# Fitting a nanobody to a RelE/ParE family toxin

The starting design is a 122-residue nanobody that sits against a largely helical face of its target, a type II toxin-antitoxin system RelE/ParE family toxin from Nitrososphaerota. All structures and effects on binding described here are computed predictions, with no laboratory measurement behind them.

Target sequence: MNEVKGGLKFMRFFGSLQKSDRFYKEIDSIPETVRDNPQIGDRIQYERIPKCYIAVYGIPNLFRVELSRGWRLVYSLTGKQDQKTIYILEIFDHKDYERRFRY

Starting nanobody: QVQLQESGGGLVQAGGSLRLSCAASGTISNIKVMGWYRQAPGKERELVASIIGSNWTNYADSVKGRFTISRDNAKNTVYLQMNSLKPEDTAVYYCAVGPKYEDIEEGTGPYWGQGTQVTVSS

Modelled complex:
């Protein structure tokens, strides 16, 4: 059984959204989506992963999912083939994502 | 103001199950995070489980795989299904709710129930 966890930065962002925000429902649906299909996002090449993610989190990989209005969510996968942990790290608007990933 | 009413505690044999409920009433439109804490005699209060939205859950390591948190948003009620209970689960269980994720994760409230006793006999 796969497990979905939210990192502190991401969870603070989600906790700040109003329930009436259309983004709220989209984010609330994420655990179901990625639990059933952990590789739904685009894999980011290891060489393009910001070094702070590797140094701080020790992640083996990073995936990106596009959300409404050009926002992007990044997550990592760890664990066994049938017992993966999906760790939702951060969410960005387009400008913040380009700044973090230097596009 | 938010009022919280816990129910579902009691005495159960080891290996048994209980389901706790906590209904929130009052000015609840701002409540986004709900959770359960527990405190055993002589110990510090600890977070057991928390939920934000309908699908974002977190659990203490000691209860993973045994306890399940859920909520009914229409009833503004949070539940804790406790399976495979052990004597070390014996504690007063407190419902907590708040407007921010960190309020529940850090144990700062602002809204707490009165507590319900769970006793697990060997």
């Amino acid at each position: 059984m796969n497990e979905v966890k939210g990192g502190l930065k991401f969870m603070r962002f989600f906790g700040s959204l109003q329930k009436s925000d259309r983004f709220y429902k989209e984010i609330d649906s994420i655990p179901e989506t990625v639990r059933d299909n952990p590789q739904i996002g685009d894999r980011i090449q290891y060489e393009r992963i910001p070094k702070c993610y590797i140094a701080v989190y020790g992640i083996p990989n990073l995936f990106r999912v596009e959300l409404s209005r050009g926002w992007r969510l990044v997550y990592s996968l760890t664990g066994k083939q049938d017992q993966k942990t999906i760790y939702i790290l951060e969410i960005f608007d387009h400008k913040d994502y380009e700044r973090r990933f230097r596009y | 103001q938010v009022q919280l009413q816990e129910s579902g505690g009691g005495l159960v044999q080891a290996g048994g199950s209980l389901r706790l409920s906590c209904a929130a009433s009052g000015t609840i439109s701002n409540i986004k995070v709900m959770g359960w804490y527990r405190q055993a005699p002589g110990k510090e209060r600890e977070l057991v489980a928390s939920i934000i939205g309908s699908n974002w859950t977190n659990y203490a390591d000691s209860v993973k795989g045994r306890f399940t948190i859920s909520r009914d948003n229409a009833k503004n009620t949070v539940y804790l299904q406790m399976n495979s209970l052990k004597p070390e689960d014996t504690a007063v269980y407190y419902c907590a709710v708040g407007p921010k994720y960190e309020d529940i994760e850090e144990g700062t409230g602002p809204y707490w129930g009165q507590g319900t006793q769970v006793t697990v006999s060997s």

Residues are numbered sequentially along each chain, without an antibody numbering scheme.

Of the nanobody's three binding loops, CDR2 makes most of the contact. Its Trp56 nestles among hydrophobic target residues, with Ile52, Ser54 and Asn55 alongside. CDR1 forms hydrogen bonds around target Gly15 to Lys19, and Tyr101 in CDR3 leans on target Leu8 and Met11. In the framework, Lys64 forms a salt bridge with target Glu3 but lies near the like-charged target Lys5, and Arg71 sits similarly close to target Lys19.

Each step changes the baseline, meaning the best nanobody so far, and is compared with it.

## Step 1: Ile52→Trp and Ser54→His

In CDR2, Ile52 rests against target Met11 and Phe14, while the backbone of Ser54 hydrogen-bonds to target Asp28. With both replaced by aromatic residues, the design ranks lower.

The model cannot place this variant reliably. Two bulky rings so close together may crowd the loop.

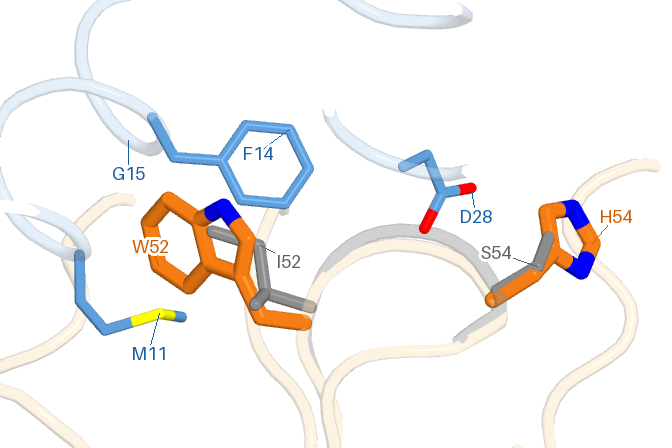
Ile52→Trp and Ser54→His, with old side chains in gray, new ones in orange, and target Met11, Phe14, Gly15 and Asp28 in blue. In every panel, a dashed line is a polar contact in that particular model; a bond that most other predictions lack is treated as absent in the text.

## Step 2: Ser29→Glu and Asn55→Ile

The nanobody's Ser29 has no steady partner. Its Asn55 hydrogen-bonds with target Asp28 through both backbone and side chain, and touches target Pro31 and Glu32. Predicted affinity is lower after these changes.

No dependable pose emerges. Isoleucine cannot make a side-chain hydrogen bond, which may contribute, though the glutamate could also matter.

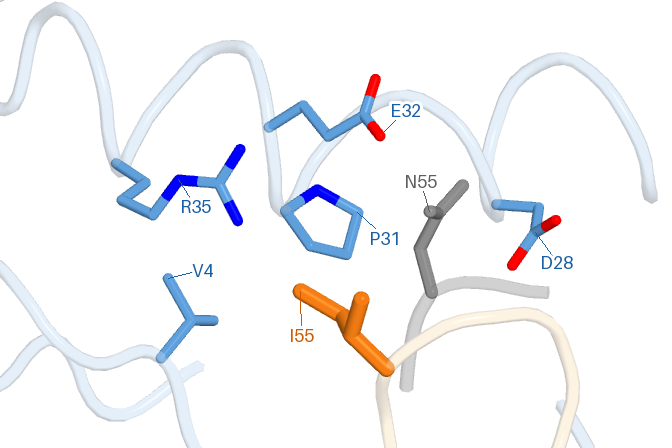
Asn55→Ile beside target Asp28, Pro31 and Glu32.

## Step 3: Lys32→Arg and Ile52→Met

Lys32 in CDR1 hydrogen-bonds to the target backbone at Gly15 and Leu17, and Ile52 lies on target Met11 and Phe14. The variant is far more likely to bind, by the model, and becomes the baseline.

Arg32 keeps only the bond to target Gly15. Met52 retains the isoleucine's partners and also reaches Gly15. Flexible, unbranched methionine may follow the helix surface better, but the gain cannot be assigned to either change alone.

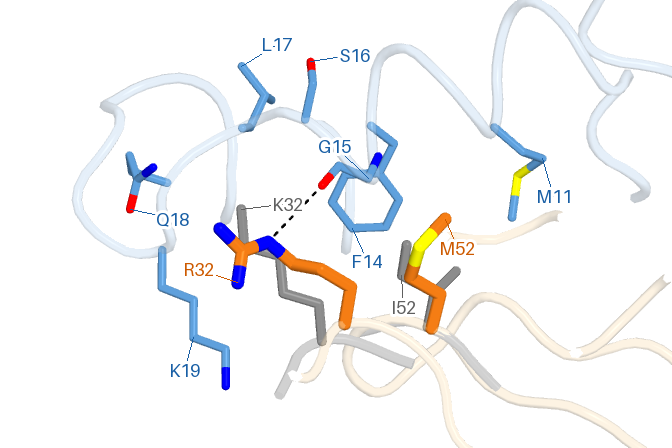
Lys32→Arg and Ile52→Met with target Met11, Phe14, Gly15 and Leu17.

## Step 4: Arg32→Tyr and Ser54→His

Arg32 bonds to the backbone of target Gly15, and Ser54 uses its own backbone to bond with target Asp28. Putting rings at both positions gives a design that ranks far lower.

Its placement is uncertain. Plausibly, tyrosine cannot reproduce the hydrogen bond that flexible arginine offers, or histidine fits poorly in CDR2.

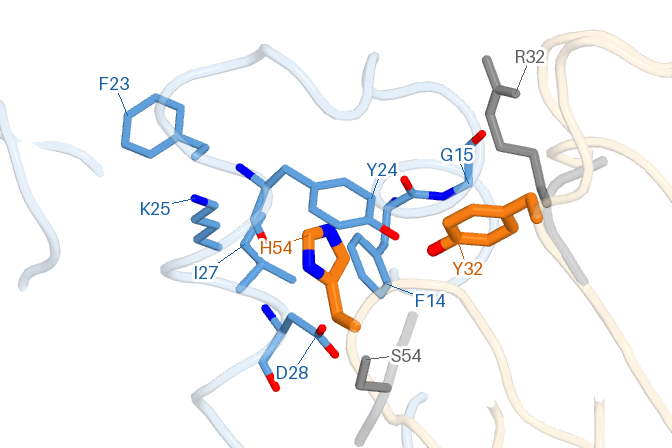
Arg32→Tyr and Ser54→His laid onto the baseline pose, near target Gly15, Tyr24 and Asp28.

## Step 5: Arg32→Tyr and Tyr101→Ala

The arginine that bonds to target Gly15 again becomes tyrosine, while alanine replaces the CDR3 ring covering target Leu8 and Met11. Predicted affinity is much lower.

The model finds no convincing arrangement. Alanine would leave much of that hydrophobic patch uncovered, perhaps adding to any cost at position 32.

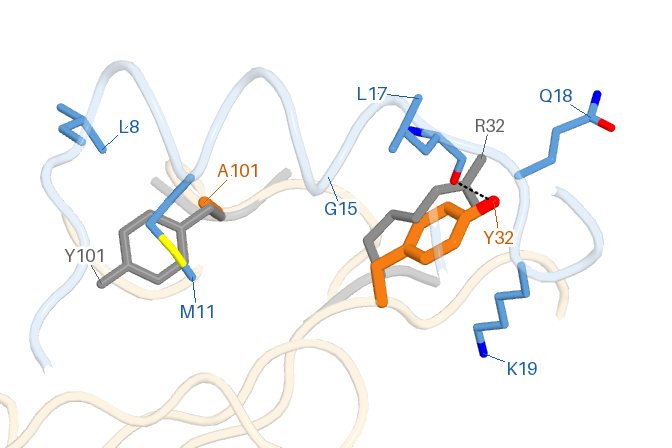
Arg32→Tyr and Tyr101→Ala with target Leu8, Met11 and Gly15.

## Step 6: Met52→Asn and Trp56→Val

Met52 contacts target Met11, Phe14 and Gly15. Trp56 occupies a pocket whose lining includes target Val4, Phe10, Met11, Phe14, Ile30 and Ile88, and it hydrogen-bonds to the backbone of target Ile27. By the model, the variant is far less likely to bind.

It has no trustworthy pose. Valine is probably too small for the pocket and lacks tryptophan's ring NH, while asparagine brings a polar group to a greasy surface.

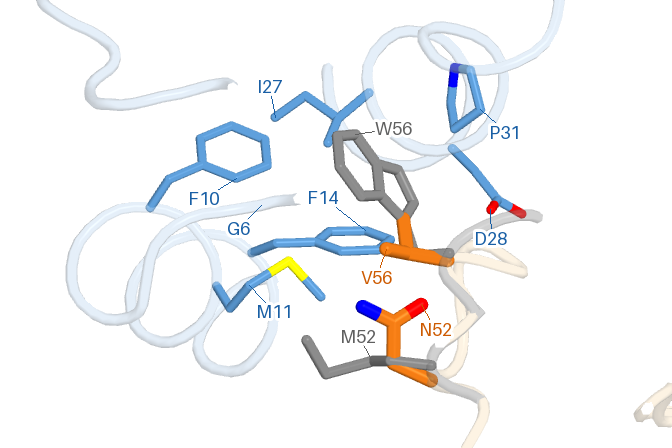
Met52→Asn and Trp56→Val overlaid on the baseline pose, with target Phe10, Met11, Phe14 and Ile27.

## Step 7: Arg32→His and Asn55→Ser

Both original side chains hydrogen-bond to the target backbone, Arg32 at Gly15 and Asn55 at Asp28. The new pair ranks far lower.

The prediction is too uncertain to show contacts. Histidine and serine can form hydrogen bonds, but each is shorter than the residue it replaces and may fail to reach.

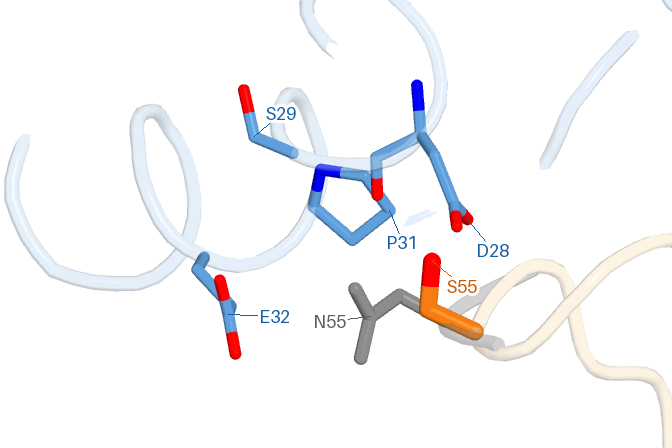
Asn55→Ser laid onto the baseline pose, beside target Asp28, Pro31 and Glu32.

## Step 8: Arg32→Asn and Glu102→Asp

In the baseline, Arg32 bonds to target Gly15, and Glu102 in CDR3 lies against target Arg12, forming a salt bridge. Shortening both makes predicted affinity much lower.

Yet Asn32 and Asp102 keep those interactions. Elsewhere, Asn55 loses touch with target Glu32, and Trp56 trades packing against target Gly6 for Ile27. These small shifts do not readily explain so large a drop.

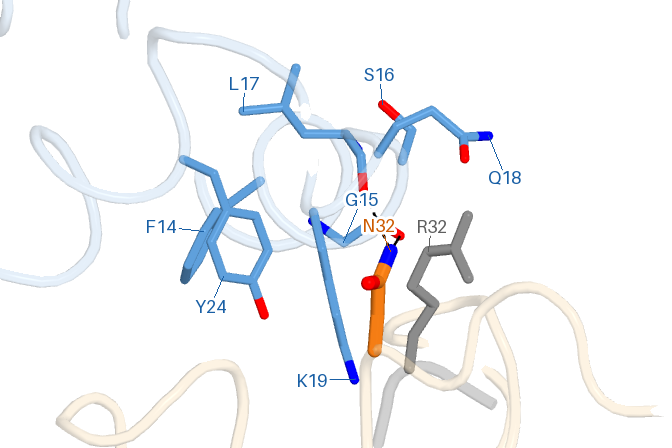
Arg32→Asn among target Gly15, Leu17 and Lys19.

## Step 9: Gly53→Asn and Glu102→Gly

Gly53 in CDR2 only grazes target Phe14, Tyr24 and Asp28, while Glu102 pairs with target Arg12. This variant ranks far below the baseline.

The model does not settle on a pose. Glycine at 102 cannot form the salt bridge, and position 53 may have little room for a side chain.

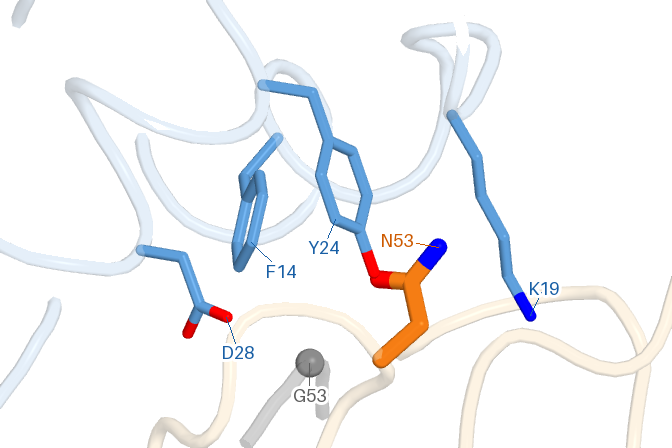
Gly53→Asn overlaid on the baseline pose, near target Phe14, Tyr24 and Asp28.

## Step 10: Gly53→Tyr and Tyr101→His

Gly53 sits just within reach of target Phe14, Tyr24 and Asp28, and Tyr101 covers target Leu8 and Met11. With both changed, binding is far less likely, by the model.

No reliable complex is predicted. Tyrosine could crowd the glycine's place, and histidine offers a smaller, more polar face to the hydrophobic patch.

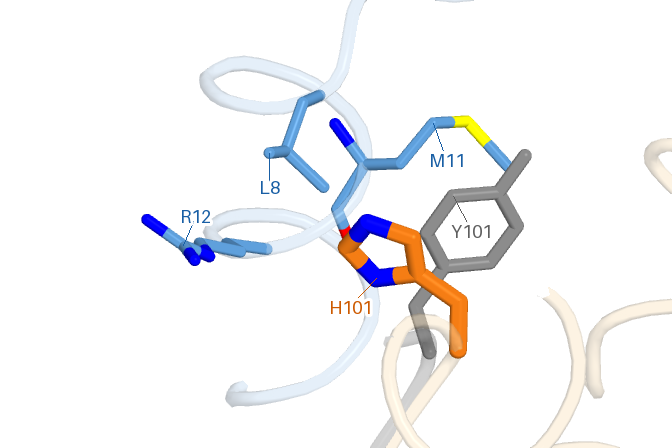
Tyr101→His laid onto the baseline pose, with target Leu8, Met11 and Arg12.

## Step 11: Met52→Tyr and Asn55→Lys

Met52 lies along target Met11, Phe14 and Gly15, while Asn55 engages target Asp28, Pro31 and Glu32. Predicted affinity is about the same, and the baseline stays.

Tyr52 still touches Met11 and Phe14 and hydrogen-bonds to the Gly15 backbone. Lys55 keeps its backbone bond to Asp28, loses the side-chain one and gains a salt bridge with Glu32. The nanobody's Ser54 and Trp56 add hydrogen bonds to Asp28, but CDR3 loses some packing against target Leu8 and Arg12. Gains and losses may cancel.

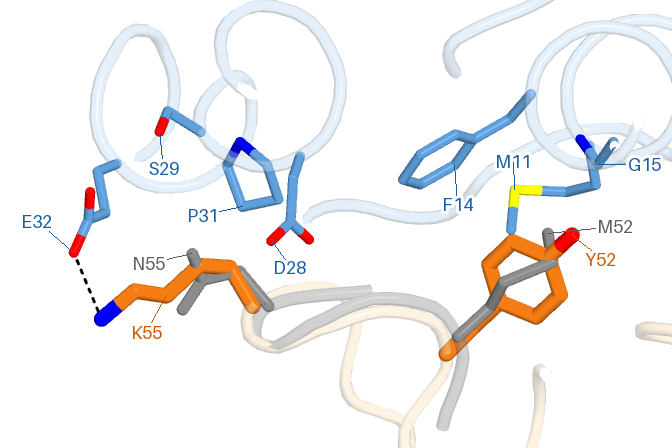
Met52→Tyr and Asn55→Lys with target Met11, Phe14, Gly15, Asp28 and Glu32.

## Step 12: Met52→Trp and Asn55→Ser

The methionine on target Met11, Phe14 and Gly15 grows into tryptophan, and the asparagine bonded to target Asp28 shrinks to serine. The design ranks far lower.

Where it would sit is unclear. Tryptophan may exceed the space that accommodates tyrosine, and serine may reach neither asparagine's partner nor lysine's.

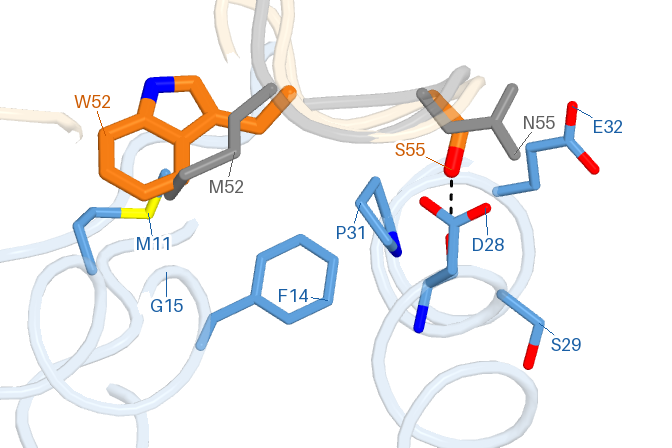
Met52→Trp and Asn55→Ser near target Met11, Phe14, Asp28 and Glu32.

## Step 13: Pro99→Arg and Glu106→Tyr

Neither Pro99 nor Glu106, both in CDR3, makes lasting contact with the target. Predicted affinity is higher with the replacements, and both join Arg32 and Met52 in the baseline.

Tyr106 now rests on target Leu8, which Glu102 also touches in this design. The ring plausibly extends the hydrophobic contact made by the nanobody's Tyr101. Arg99 finds no steady partner, but removing a proline could help by altering the loop's shape.

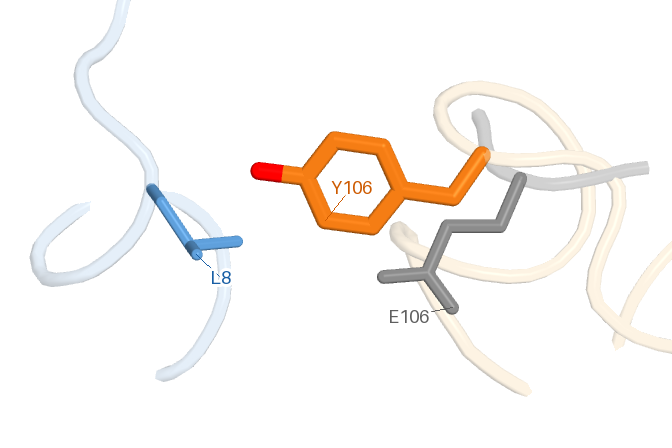
Glu106→Tyr beside target Leu8.

## Step 14: Ile31→Glu and Glu102→Gln

The backbone of Ile31 in CDR1 hydrogen-bonds to target Lys19. Glu102 touches target Leu8 and makes the salt bridge with target Arg12. By the model, this variant is much less likely to bind.

Glu31 bonds instead to target Tyr24 and, backbone to backbone, to target Leu17. Neutral Gln102 only brushes Arg12, and Tyr106 leaves Leu8. The new CDR1 contacts may be poor compensation for a loosened CDR3.

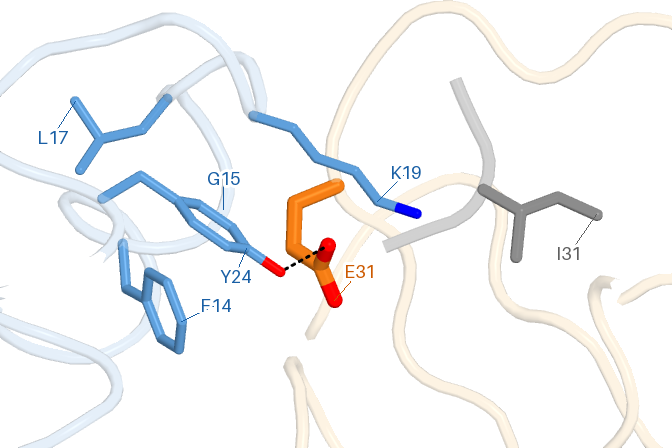
Ile31→Glu with the baseline laid onto the new pose, near target Leu17, Lys19 and Tyr24.

## Step 15: Ser54→Ala and Tyr101→Asp

Ser54 makes its backbone bond to target Asp28, and Tyr101 spans target Leu8 and Met11. After the changes, predicted affinity is far lower.

Ala54 preserves the bond. Asp101 touches only Met11, and the nanobody's Tyr106 also loses Leu8, although its Arg32 gains packing against target Gly15. A small, charged side chain probably suits the hydrophobic patch poorly, though the alanine's effect is not isolated.

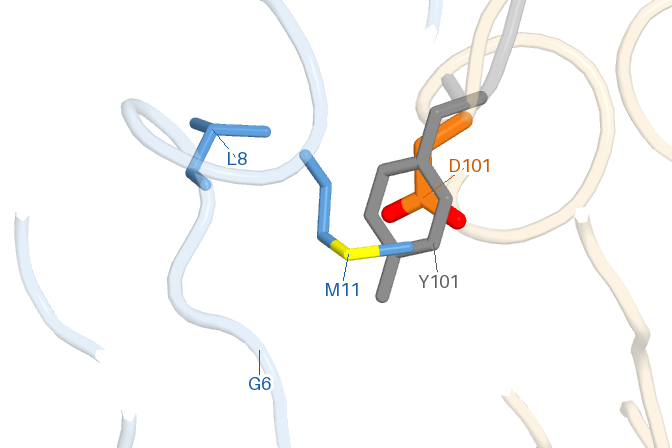
Tyr101→Asp with target Gly6, Leu8 and Met11.

## Step 16: Met52→Phe and Trp56→Met

Met52 and Trp56 both contact target Met11 and Phe14, with the tryptophan extending into the pocket. Their replacements rank far lower.

The model cannot position the variant with confidence. Both new residues are hydrophobic, so shape may be the issue: methionine lacks tryptophan's broad ring, along with its hydrogen-bond donor.

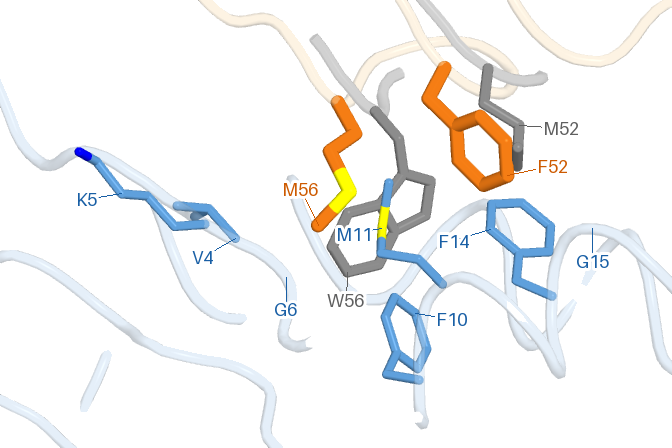
Met52→Phe and Trp56→Met among target Val4, Phe10, Met11 and Phe14.

## Step 17: Gly53→Lys and Tyr101→Val

Gly53 lightly contacts target Phe14, Tyr24 and Asp28, while Tyr101 lies over target Leu8 and Met11. The model rates this variant far less likely to bind.

Its pose is unresolved. Lysine may be too large for position 53, and valine, though hydrophobic, may be too short to stand in for tyrosine.

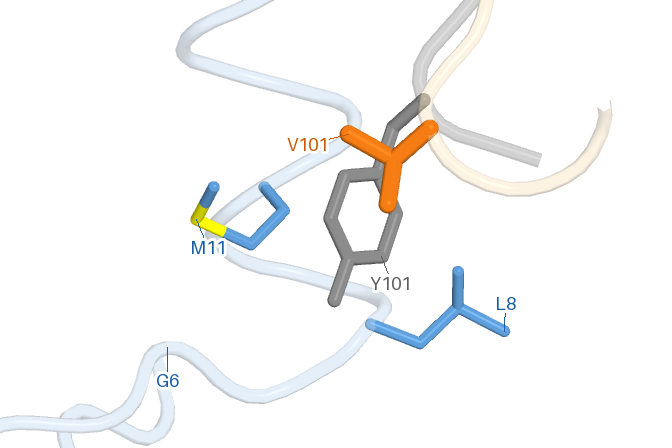
Tyr101→Val overlaid on the baseline pose, with target Gly6, Leu8 and Met11.

## Step 18: Met52→Ile and Trp56→Leu

Met52, against target Met11, Phe14 and Gly15, reverts to isoleucine, and leucine replaces the pocket-filling tryptophan bonded to target Ile27. Predicted affinity is much lower.

No clear placement results. The starting design has a defined pose with Ile52, so suspicion falls on the loss of tryptophan, although the reversion may cost something too.

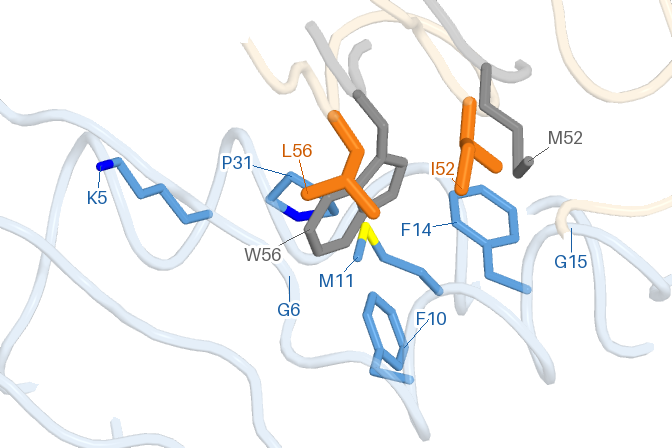
Met52→Ile and Trp56→Leu near target Phe10, Met11, Phe14 and Pro31.

## Step 19: Ser54→Leu and Glu102→Asp

Ser54 bonds through its backbone to target Asp28, and Glu102 lies against target Leu8 and Arg12, pairing with the latter's charge. The variant ranks lower.

Leu54 keeps the backbone bond, and Asp102 keeps the salt bridge but loses the packing against both residues. Glutamate's extra methylene may supply useful contact, though the leucine could share responsibility.

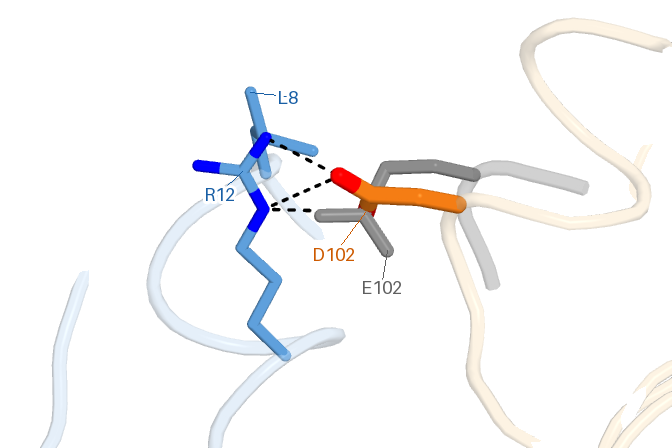
Glu102→Asp beside target Leu8 and Arg12.

## The best design

The best design comes from step 13 and carries Lys32→Arg, Ile52→Met, Pro99→Arg and Glu106→Tyr. It ranks far higher than the start, and its interface is predicted with moderate confidence.

Final nanobody: QVQLQESGGGLVQAGGSLRLSCAASGTISNIRVMGWYRQAPGKERELVASIMGSNWTNYADSVKGRFTISRDNAKNTVYLQMNSLKPEDTAVYYCAVGRKYEDIEYGTGPYWGQGTQVTVSS

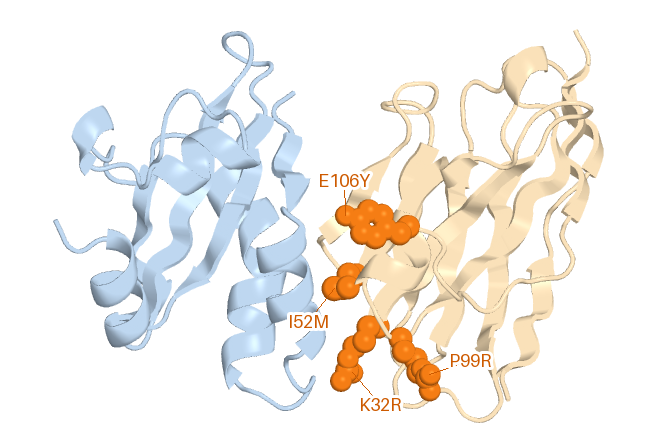
The whole final complex, with the target in pale blue, the nanobody in pale orange and side chains that differ from the start as orange spheres.

## What this target wants from a binder

Because changes come in pairs, preferences at single positions are inferences. The predictions favor a hydrophobic center built on the nanobody's Trp56, whose ring fills a pocket and bonds to the target backbone. Beside it, they favor methionine at 52 over target Met11 and Phe14, glycine at 53, serine at 54, and a polar residue at 55 long enough to engage target Asp28 or Glu32. Tyr52 with Lys55 is a roughly equal alternative to Met52 with Asn55.

Around that center, the model prefers Arg32 reaching the backbone of target Gly15, Tyr101 and Tyr106 covering target Leu8, and Glu102 offering both charge and packing to target Arg12.

The predictions disfavor designs that shrink Trp56, add a side chain at 53, put tryptophan at 52 or histidine at 54, swap Arg32 for a neutral residue, or shorten or neutralize Glu102. They also argue against smaller or charged replacements for Tyr101, where the target's hydrophobic patch appears to want a broad aromatic ring.